# Antibody substitutions against an HPr-rel-A system PqqD family protein

The target was an HPr-rel-A system PqqD family protein from the Terrabacteria group.

Target sequence: MSLFQLVEHAVFDTTDGDGVLLDGLSGYYFHLNPVATRMLEAALCYPTLDEVVARLHDAIEADDATLRDGVSLLQAQLRVHHLLVNEKGTAIS

Starting antibody Fv, numbered sequentially along each chain: VH: EVQLVESGGGLVQPGGSLRLSCAASGFFFAVSYMHWVRQAPGKGLEWVASILNLFDIPYYADSVKGRFTISADTSKNTAYLQMNSLRAEDTAVYYCARARLTRDADGNLAFDYWGQGTLVTVSS VL: DIQMTQSPSSLSASVGDRVTITCRASQDIDDYLAWYQQKPGKAPKLLIYSADTLQSGVPSRFSGSRSGTDFTLTISSLQPEDFATYYCQQGDIVFTAATFGQGTKVEIK

All structures were computed, and every statement about binding is a prediction drawn from a modeled interface, not a measurement.

## The CDR-H2 tip and the pocket by target Leu78

In the first trial, heavy-chain F55S + R103S was predicted to impair binding. Phe55 had nestled among target Phe30, Leu32, Leu74, Gln77 and Leu78, and the small, polar serine probably left this largely hydrophobic pocket underfilled. In CDR-H3, Ser103 removed a like-charge pairing with target Arg68, but the antibody shifted and heavy-chain Leu52 lost target Leu73 and Gln77.

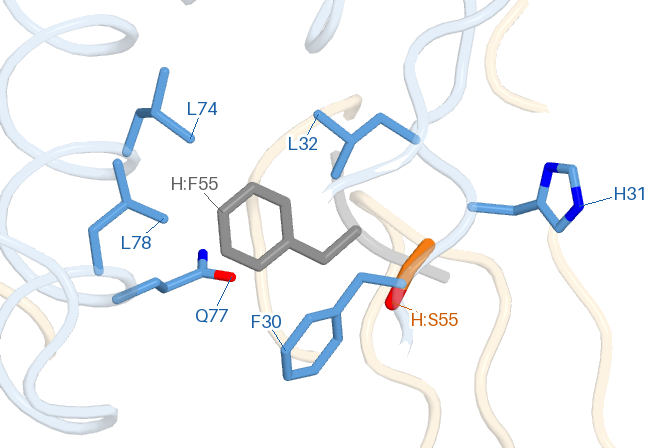
Heavy-chain F55S near target Phe30, Leu32 and Leu78, with the old side chain gray, the new one orange and target residues blue. Here and below, any dashes link polar atoms that lie close in one sampled model; only those that persist from model to model count as bonds in the text.

Heavy-chain F55R + light-chain I93F sharply decreased predicted affinity. Ile93, in CDR-L3, had only grazed target Gln77, whereas Phe55 had been well enclosed. No reliable pose emerged, so the cost of burying a charge in that pocket is only a plausible explanation.

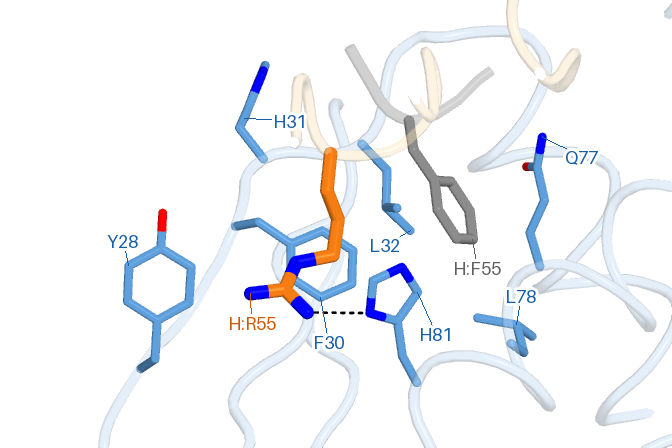
Heavy-chain F55R near target Phe30, Leu32 and Leu78.

## CDR-H1 and the patch around target Val35

Heavy-chain F28Y + N53L + light-chain A98V was predicted to improve binding and became the parent sequence. Tyr28 kept the phenylalanine's contacts with target Val35, Ile60, Ala62 and Thr66, Leu53 kept a backbone hydrogen bond to target Asn33, and Val98 stayed clear of the target. These contacts did not explain the gain or single out its source.

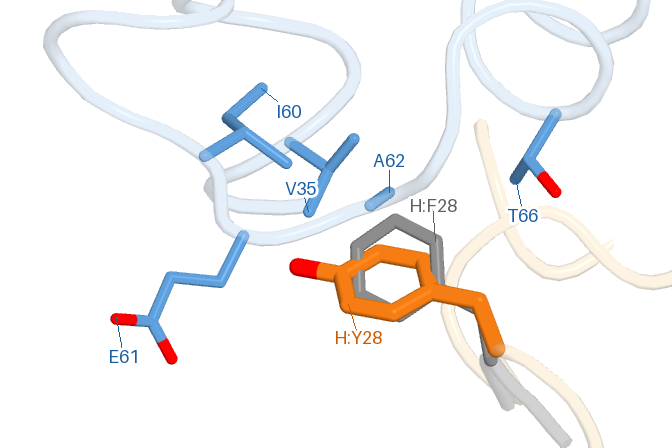
Heavy-chain F28Y near target Val35, Ile60, Ala62 and Thr66.

Heavy-chain Y28R + light-chain F95L was expected to be a much weaker binder. Of the tyrosine's partners, Arg28 retained only target Thr66, while Leu95 lost the phenylalanine's contact with target Val80. Losing nonpolar packing in both places probably hurt.

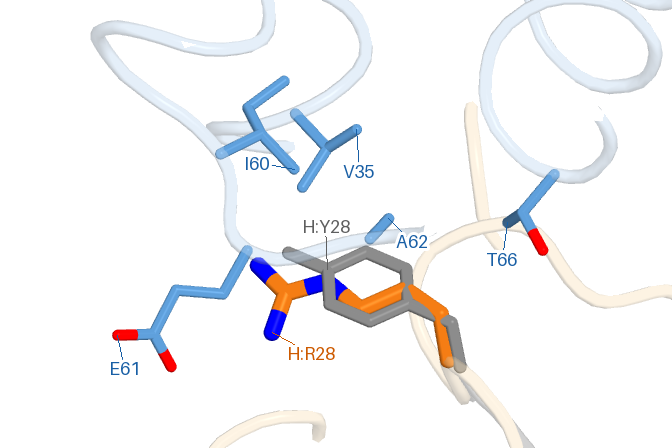
Heavy-chain Y28R near target Val35, Ile60 and Thr66.

Predicted affinity was essentially unchanged by heavy-chain V31I + D104E + A105G, so the parent sequence stayed. Ile31 added target Gly70 to the valine's contact with Thr66, although heavy-chain Leu54 lost Gly70. Positions 104 and 105 gave up only glancing contacts, suggesting they had contributed little.

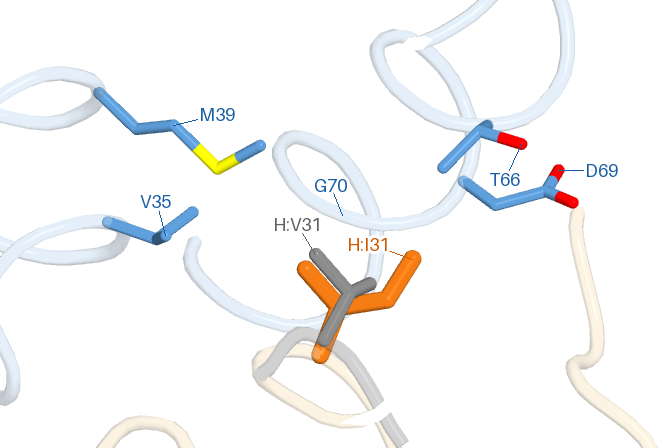
Heavy-chain V31I near target Thr66 and Gly70.

The next trial, heavy-chain Y28W + V31N + T102N, was predicted to bind far more weakly. Trp28 reached target Met39 and Leu67 but left Ala62, polar Asn31 lost the valine's hold on target Thr66, and position 102 remained marginal. Heavy-chain Leu52 and Leu54 also lost contacts, so the larger ring may have unsettled its neighbors.

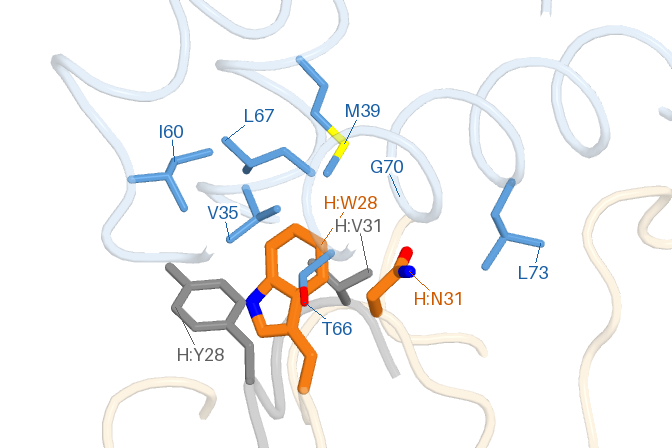
Heavy-chain Y28W + V31N near target Val35, Met39, Thr66 and Leu67.

Heavy-chain V31A + light-chain I93S decreased predicted affinity. Ala31 no longer reached target Thr66, and heavy-chain Ala30 lost target Val35, while Ser93 brushed target Gln77 as isoleucine had. Position 31 seemed to suit a branched hydrophobic side chain.

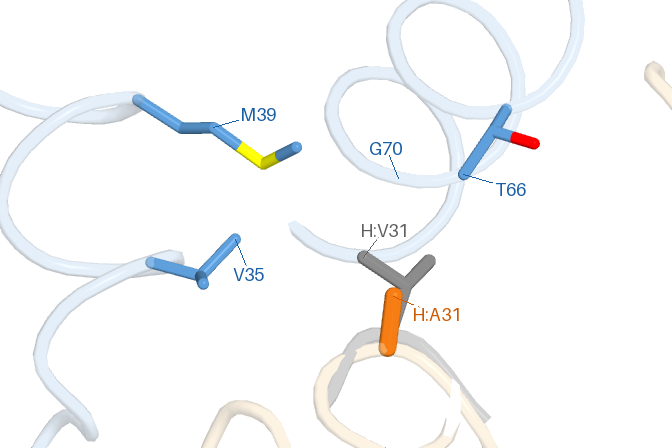
Heavy-chain V31A near target Val35 and Thr66.

Heavy-chain Y28G + A30F + L53F was predicted to impair binding severely. Gly28 all but abandoned the tyrosine's patch. Phe30 of the heavy chain covered target Val35 and Ile60 but lacked the alanine's backbone hydrogen bond to target Asn33, while Phe53 kept its own. A ring at position 30 apparently could not replace the one at 28.

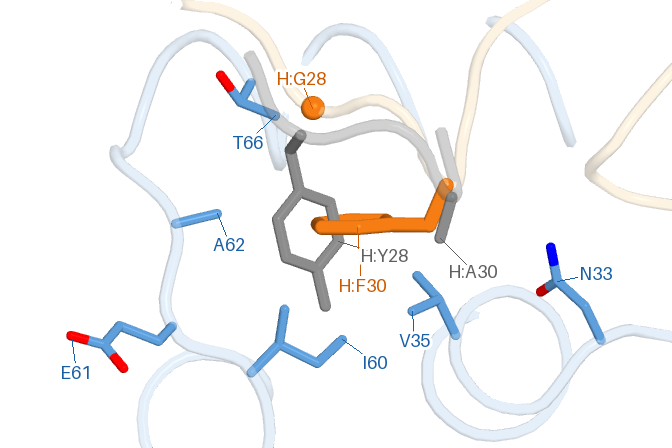
Heavy-chain A30F + Y28G near target Asn33, Val35 and Ile60.

## CDR-H2, CDR-H3 and the helix bearing target Leu73

Heavy-chain L53D + R103G + light-chain F95Y was predicted to bind about as tightly as the parent sequence, which was retained. Asp53 added a hydrogen bond to target Asn33, and Tyr95 still rested against target Val80. Gly103 shed the arginine's contact with target Arg68, kept the backbone hydrogen bond to Ser72 and gained one to Asp69. The arginine side chain therefore looked dispensable, though gains and losses may have canceled.

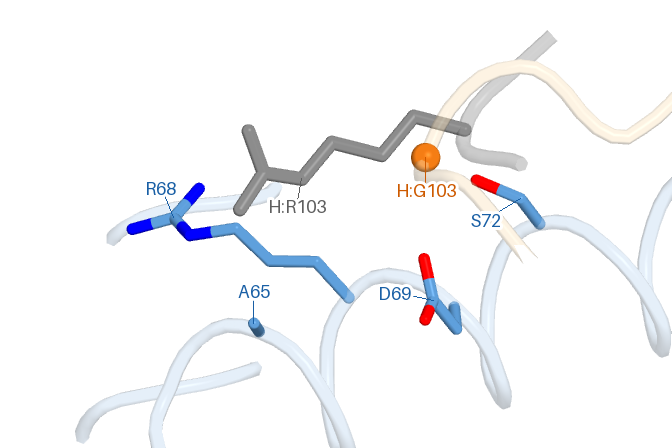
Heavy-chain R103G near target Arg68, Asp69 and Ser72.

With heavy-chain L53V + Y59R + L101H, predicted affinity decreased greatly. Val53 preserved the backbone bond to target Asn33, and Arg59 lost only a faint contact with target Gln77. His101 hydrogen-bonded to target Asp69 but gave up the leucine's packing against Leu73, possibly a poor exchange because a polar group must shed water to make such a bond.

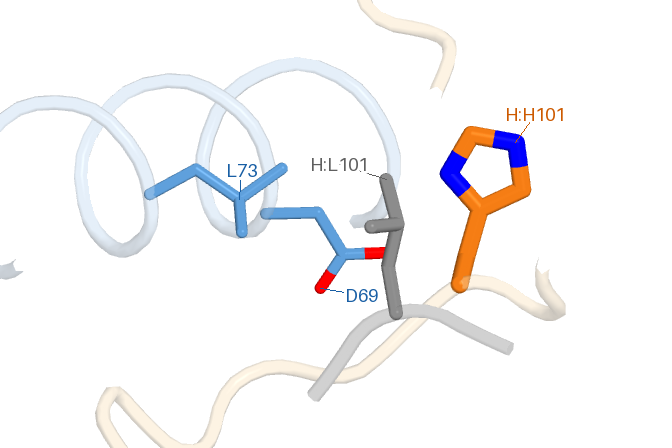
Heavy-chain L101H near target Asp69 and Leu73.

A much weaker binder was expected from heavy-chain L52V + L54V + F55Y. Both shorter valines lost target Leu73, and Val54 traded Gly70 for Leu74 and Gln77. Tyr55 gained target Phe30 and His81 but lost Leu74. Uncovering Leu73 and bringing a hydroxyl into a nonpolar pocket could each have contributed.

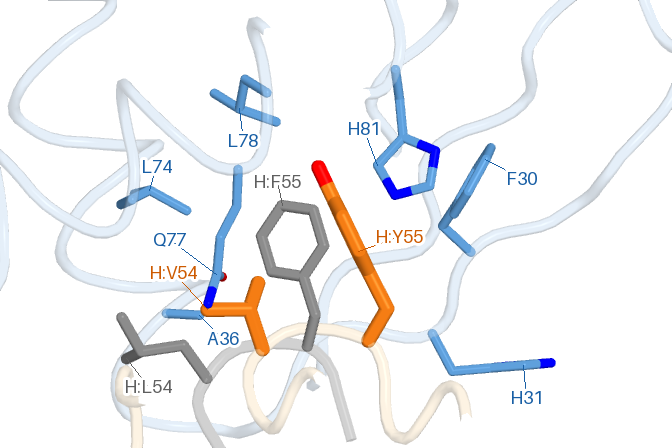
Heavy-chain F55Y + L54V near target Phe30, Ala36, Leu74 and His81.

Heavy-chain A30G + L53I + A105V was predicted to bind more weakly. Gly30 and Ile53 kept their backbone bonds to target Asn33, but the alanine's methyl contact with target Val35 disappeared. Val105 newly touched target Gln75, which apparently did not compensate.

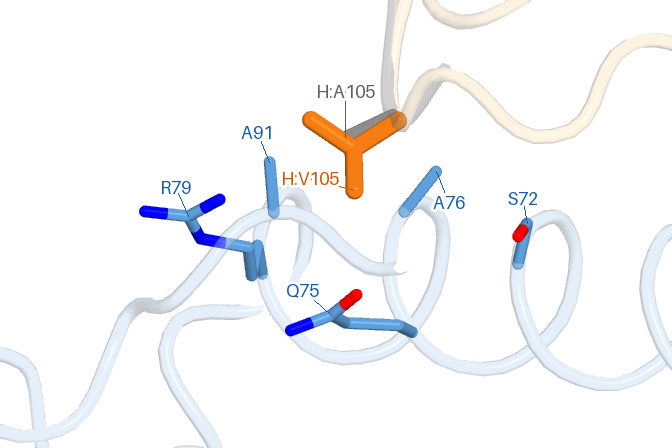
Heavy-chain A105V near target Gln75, Ala76 and Arg79.

For heavy-chain L54R + L101M + T102I, the prediction was a large decrease in affinity, with no trustworthy pose. Leu54 had lain against target Ala36, Gly70 and Leu73 while forming a backbone-to-backbone hydrogen bond with Asn33. A long, charged arginine probably fitted poorly there, although replacing Leu101, another partner of Leu73, may also have mattered.

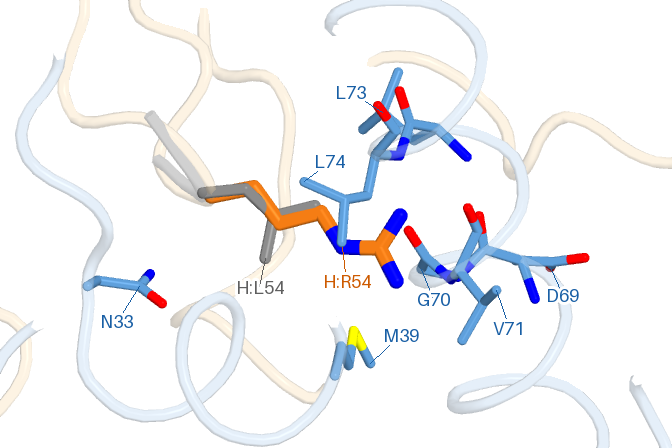
Heavy-chain L54R, laid onto the parent sequence's pose, near target Asn33, Gly70 and Leu73.

## The flanks and center of the heavy-chain interface

Heavy-chain Y28W + L53G + D56R was predicted to impair binding greatly. Trp28 again reached target Met39 and Leu67, this time leaving both Ile60 and Ala62. Gly53 kept its backbone bond, and Arg56, replacing a peripheral aspartate, formed a salt bridge with target Asp18. However, the antibody shifted and heavy-chain Leu52 lost target Leu73, again suggesting that tryptophan was too bulky.

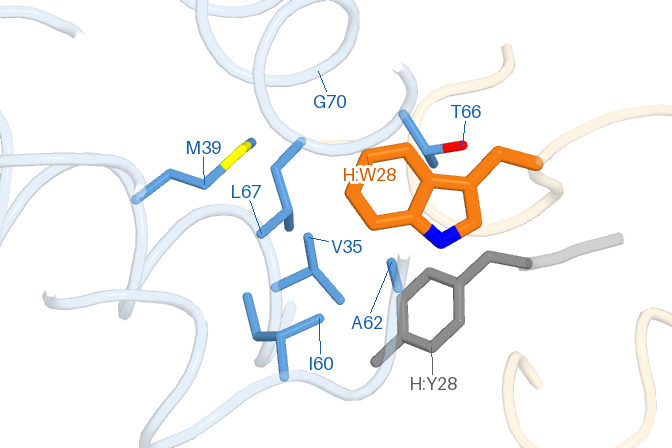
Heavy-chain Y28W near target Val35, Met39, Ile60 and Leu67.

Heavy-chain R103S + A105F was expected to be a weaker binder. Ser103 escaped target Arg68 but lost the backbone hydrogen bond to Ser72, and Phe105 found no stable partner where alanine had skimmed target Ala76 and Arg79. Since glycine had been tolerated at 103, the lost bond may have mattered more than the lost side chain.

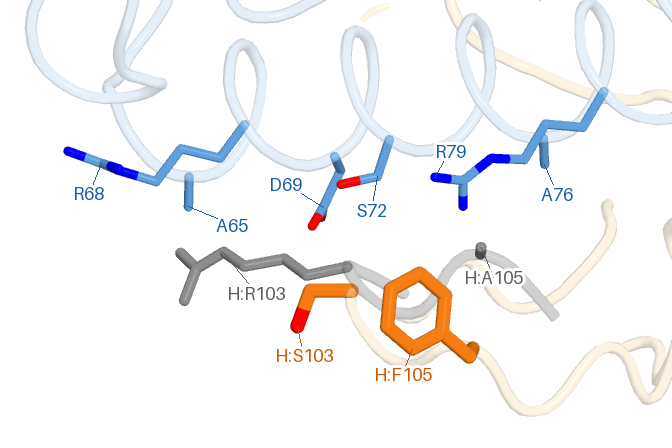
Heavy-chain R103S + A105F near target Arg68, Ser72, Ala76 and Arg79.

Predicted affinity decreased steeply with heavy-chain L54G + R103L, and the complex could not be modeled with confidence. Glycine removed the side chain that had covered target Ala36, Gly70 and Leu73, while leucine put a nonpolar group at a position facing charged target residues. Together with the valine and arginine variants, this hinted that position 54 needed leucine's size and character.

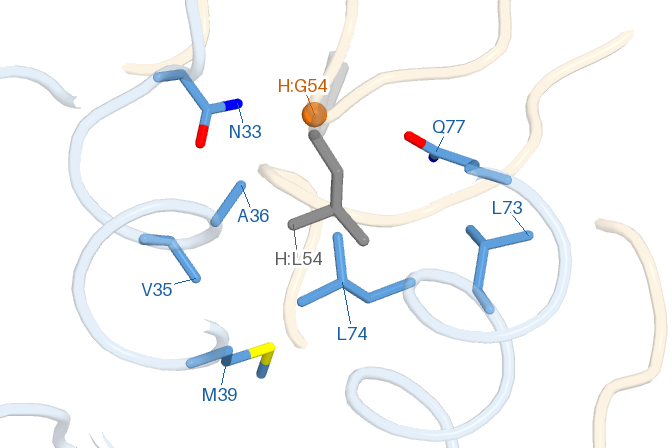
Heavy-chain L54G near target Asn33, Ala36 and Leu73.

Heavy-chain Y28R + L53I was predicted to bind much more weakly. Ile53 kept the usual bond to target Asn33. Arg28 hydrogen-bonded to the backbone of target Glu61 and still touched Thr66, but left Val35, Ile60 and Ala62. A polar bond seemed a poor replacement for the ring's packing.

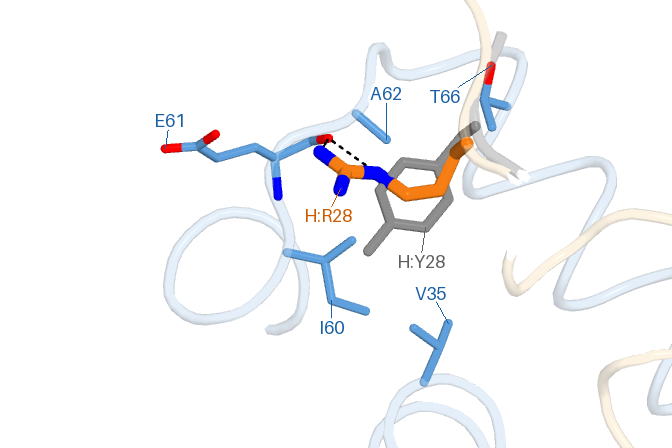
Heavy-chain Y28R near target Val35, Ile60, Glu61 and Thr66.

Heavy-chain F55M + R103K was predicted to improve binding greatly and was carried forward. Met55 kept target Leu74 and Leu78, released Leu32 and Gln77, and gained Phe30, perhaps because a flexible nonpolar chain fitted the pocket better than a ring. Lys103, though still positive, no longer sat against target Arg68, and its backbone bonded to both Asp69 and Ser72. Heavy-chain Ala105 also settled against target Leu73. Neither substitution was tested alone.

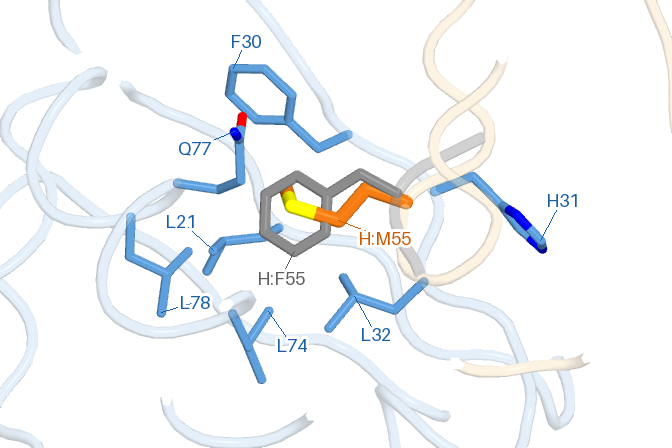
Heavy-chain F55M near target Phe30, Leu74 and Leu78.

## The interface as a whole

The best design carried heavy-chain F28Y + N53L + F55M + R103K + light-chain A98V. It had a confidently modeled interface and was predicted to bind far more tightly than the starting antibody.

Final sequence: VH: EVQLVESGGGLVQPGGSLRLSCAASGFYFAVSYMHWVRQAPGKGLEWVASILLLMDIPYYADSVKGRFTISADTSKNTAYLQMNSLRAEDTAVYYCARARLTKDADGNLAFDYWGQGTLVTVSS VL: DIQMTQSPSSLSASVGDRVTITCRASQDIDDYLAWYQQKPGKAPKLLIYSADTLQSGVPSRFSGSRSGTDFTLTISSLQPEDFATYYCQQGDIVFTAVTFGQGTKVEIK

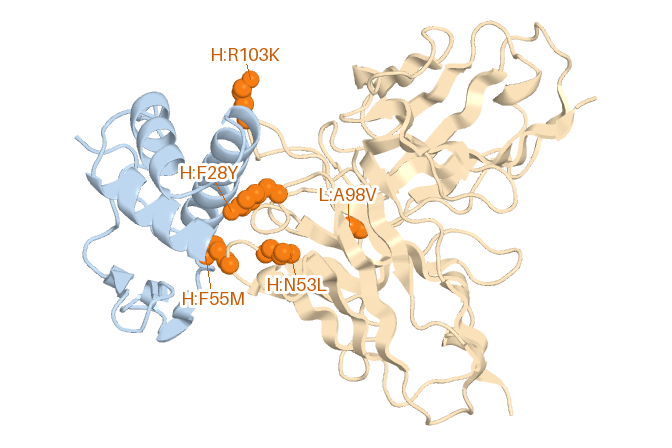
The final complex, with the target pale blue, the antibody pale orange and side chains that differ from the start as orange spheres.

The predictions favored a mostly hydrophobic interface anchored by backbone hydrogen bonds, although substitutions always came in groups, so single-position preferences are inferences. On the heavy chain, they favored tyrosine or phenylalanine at 28 over target Val35 and Ile60, alanine at 30, and valine or isoleucine at 31. Leucines at 52, 54 and 101 covered target Leu73, and methionine at 55 suited the pocket of target Phe30, Leu74 and Leu78.

The heavy-chain backbone at 30, 53 and 54 held target Asn33, with the bond from 53 surviving every side chain tried. Lysine at 103 accompanied backbone bonds to target Asp69 and Ser72. At the edge, heavy-chain Asp106 paired with target Arg79, and light-chain Val94 and an aromatic residue at 95 covered target Val80.

The predictions disfavored arginine at heavy-chain 28, 54 or 55, tryptophan or glycine at 28, serine or tyrosine at 55, and shortening the CDR-H2 leucines at 52 and 54. New hydrogen bonds or salt bridges did not rescue designs that gave up this central nonpolar packing.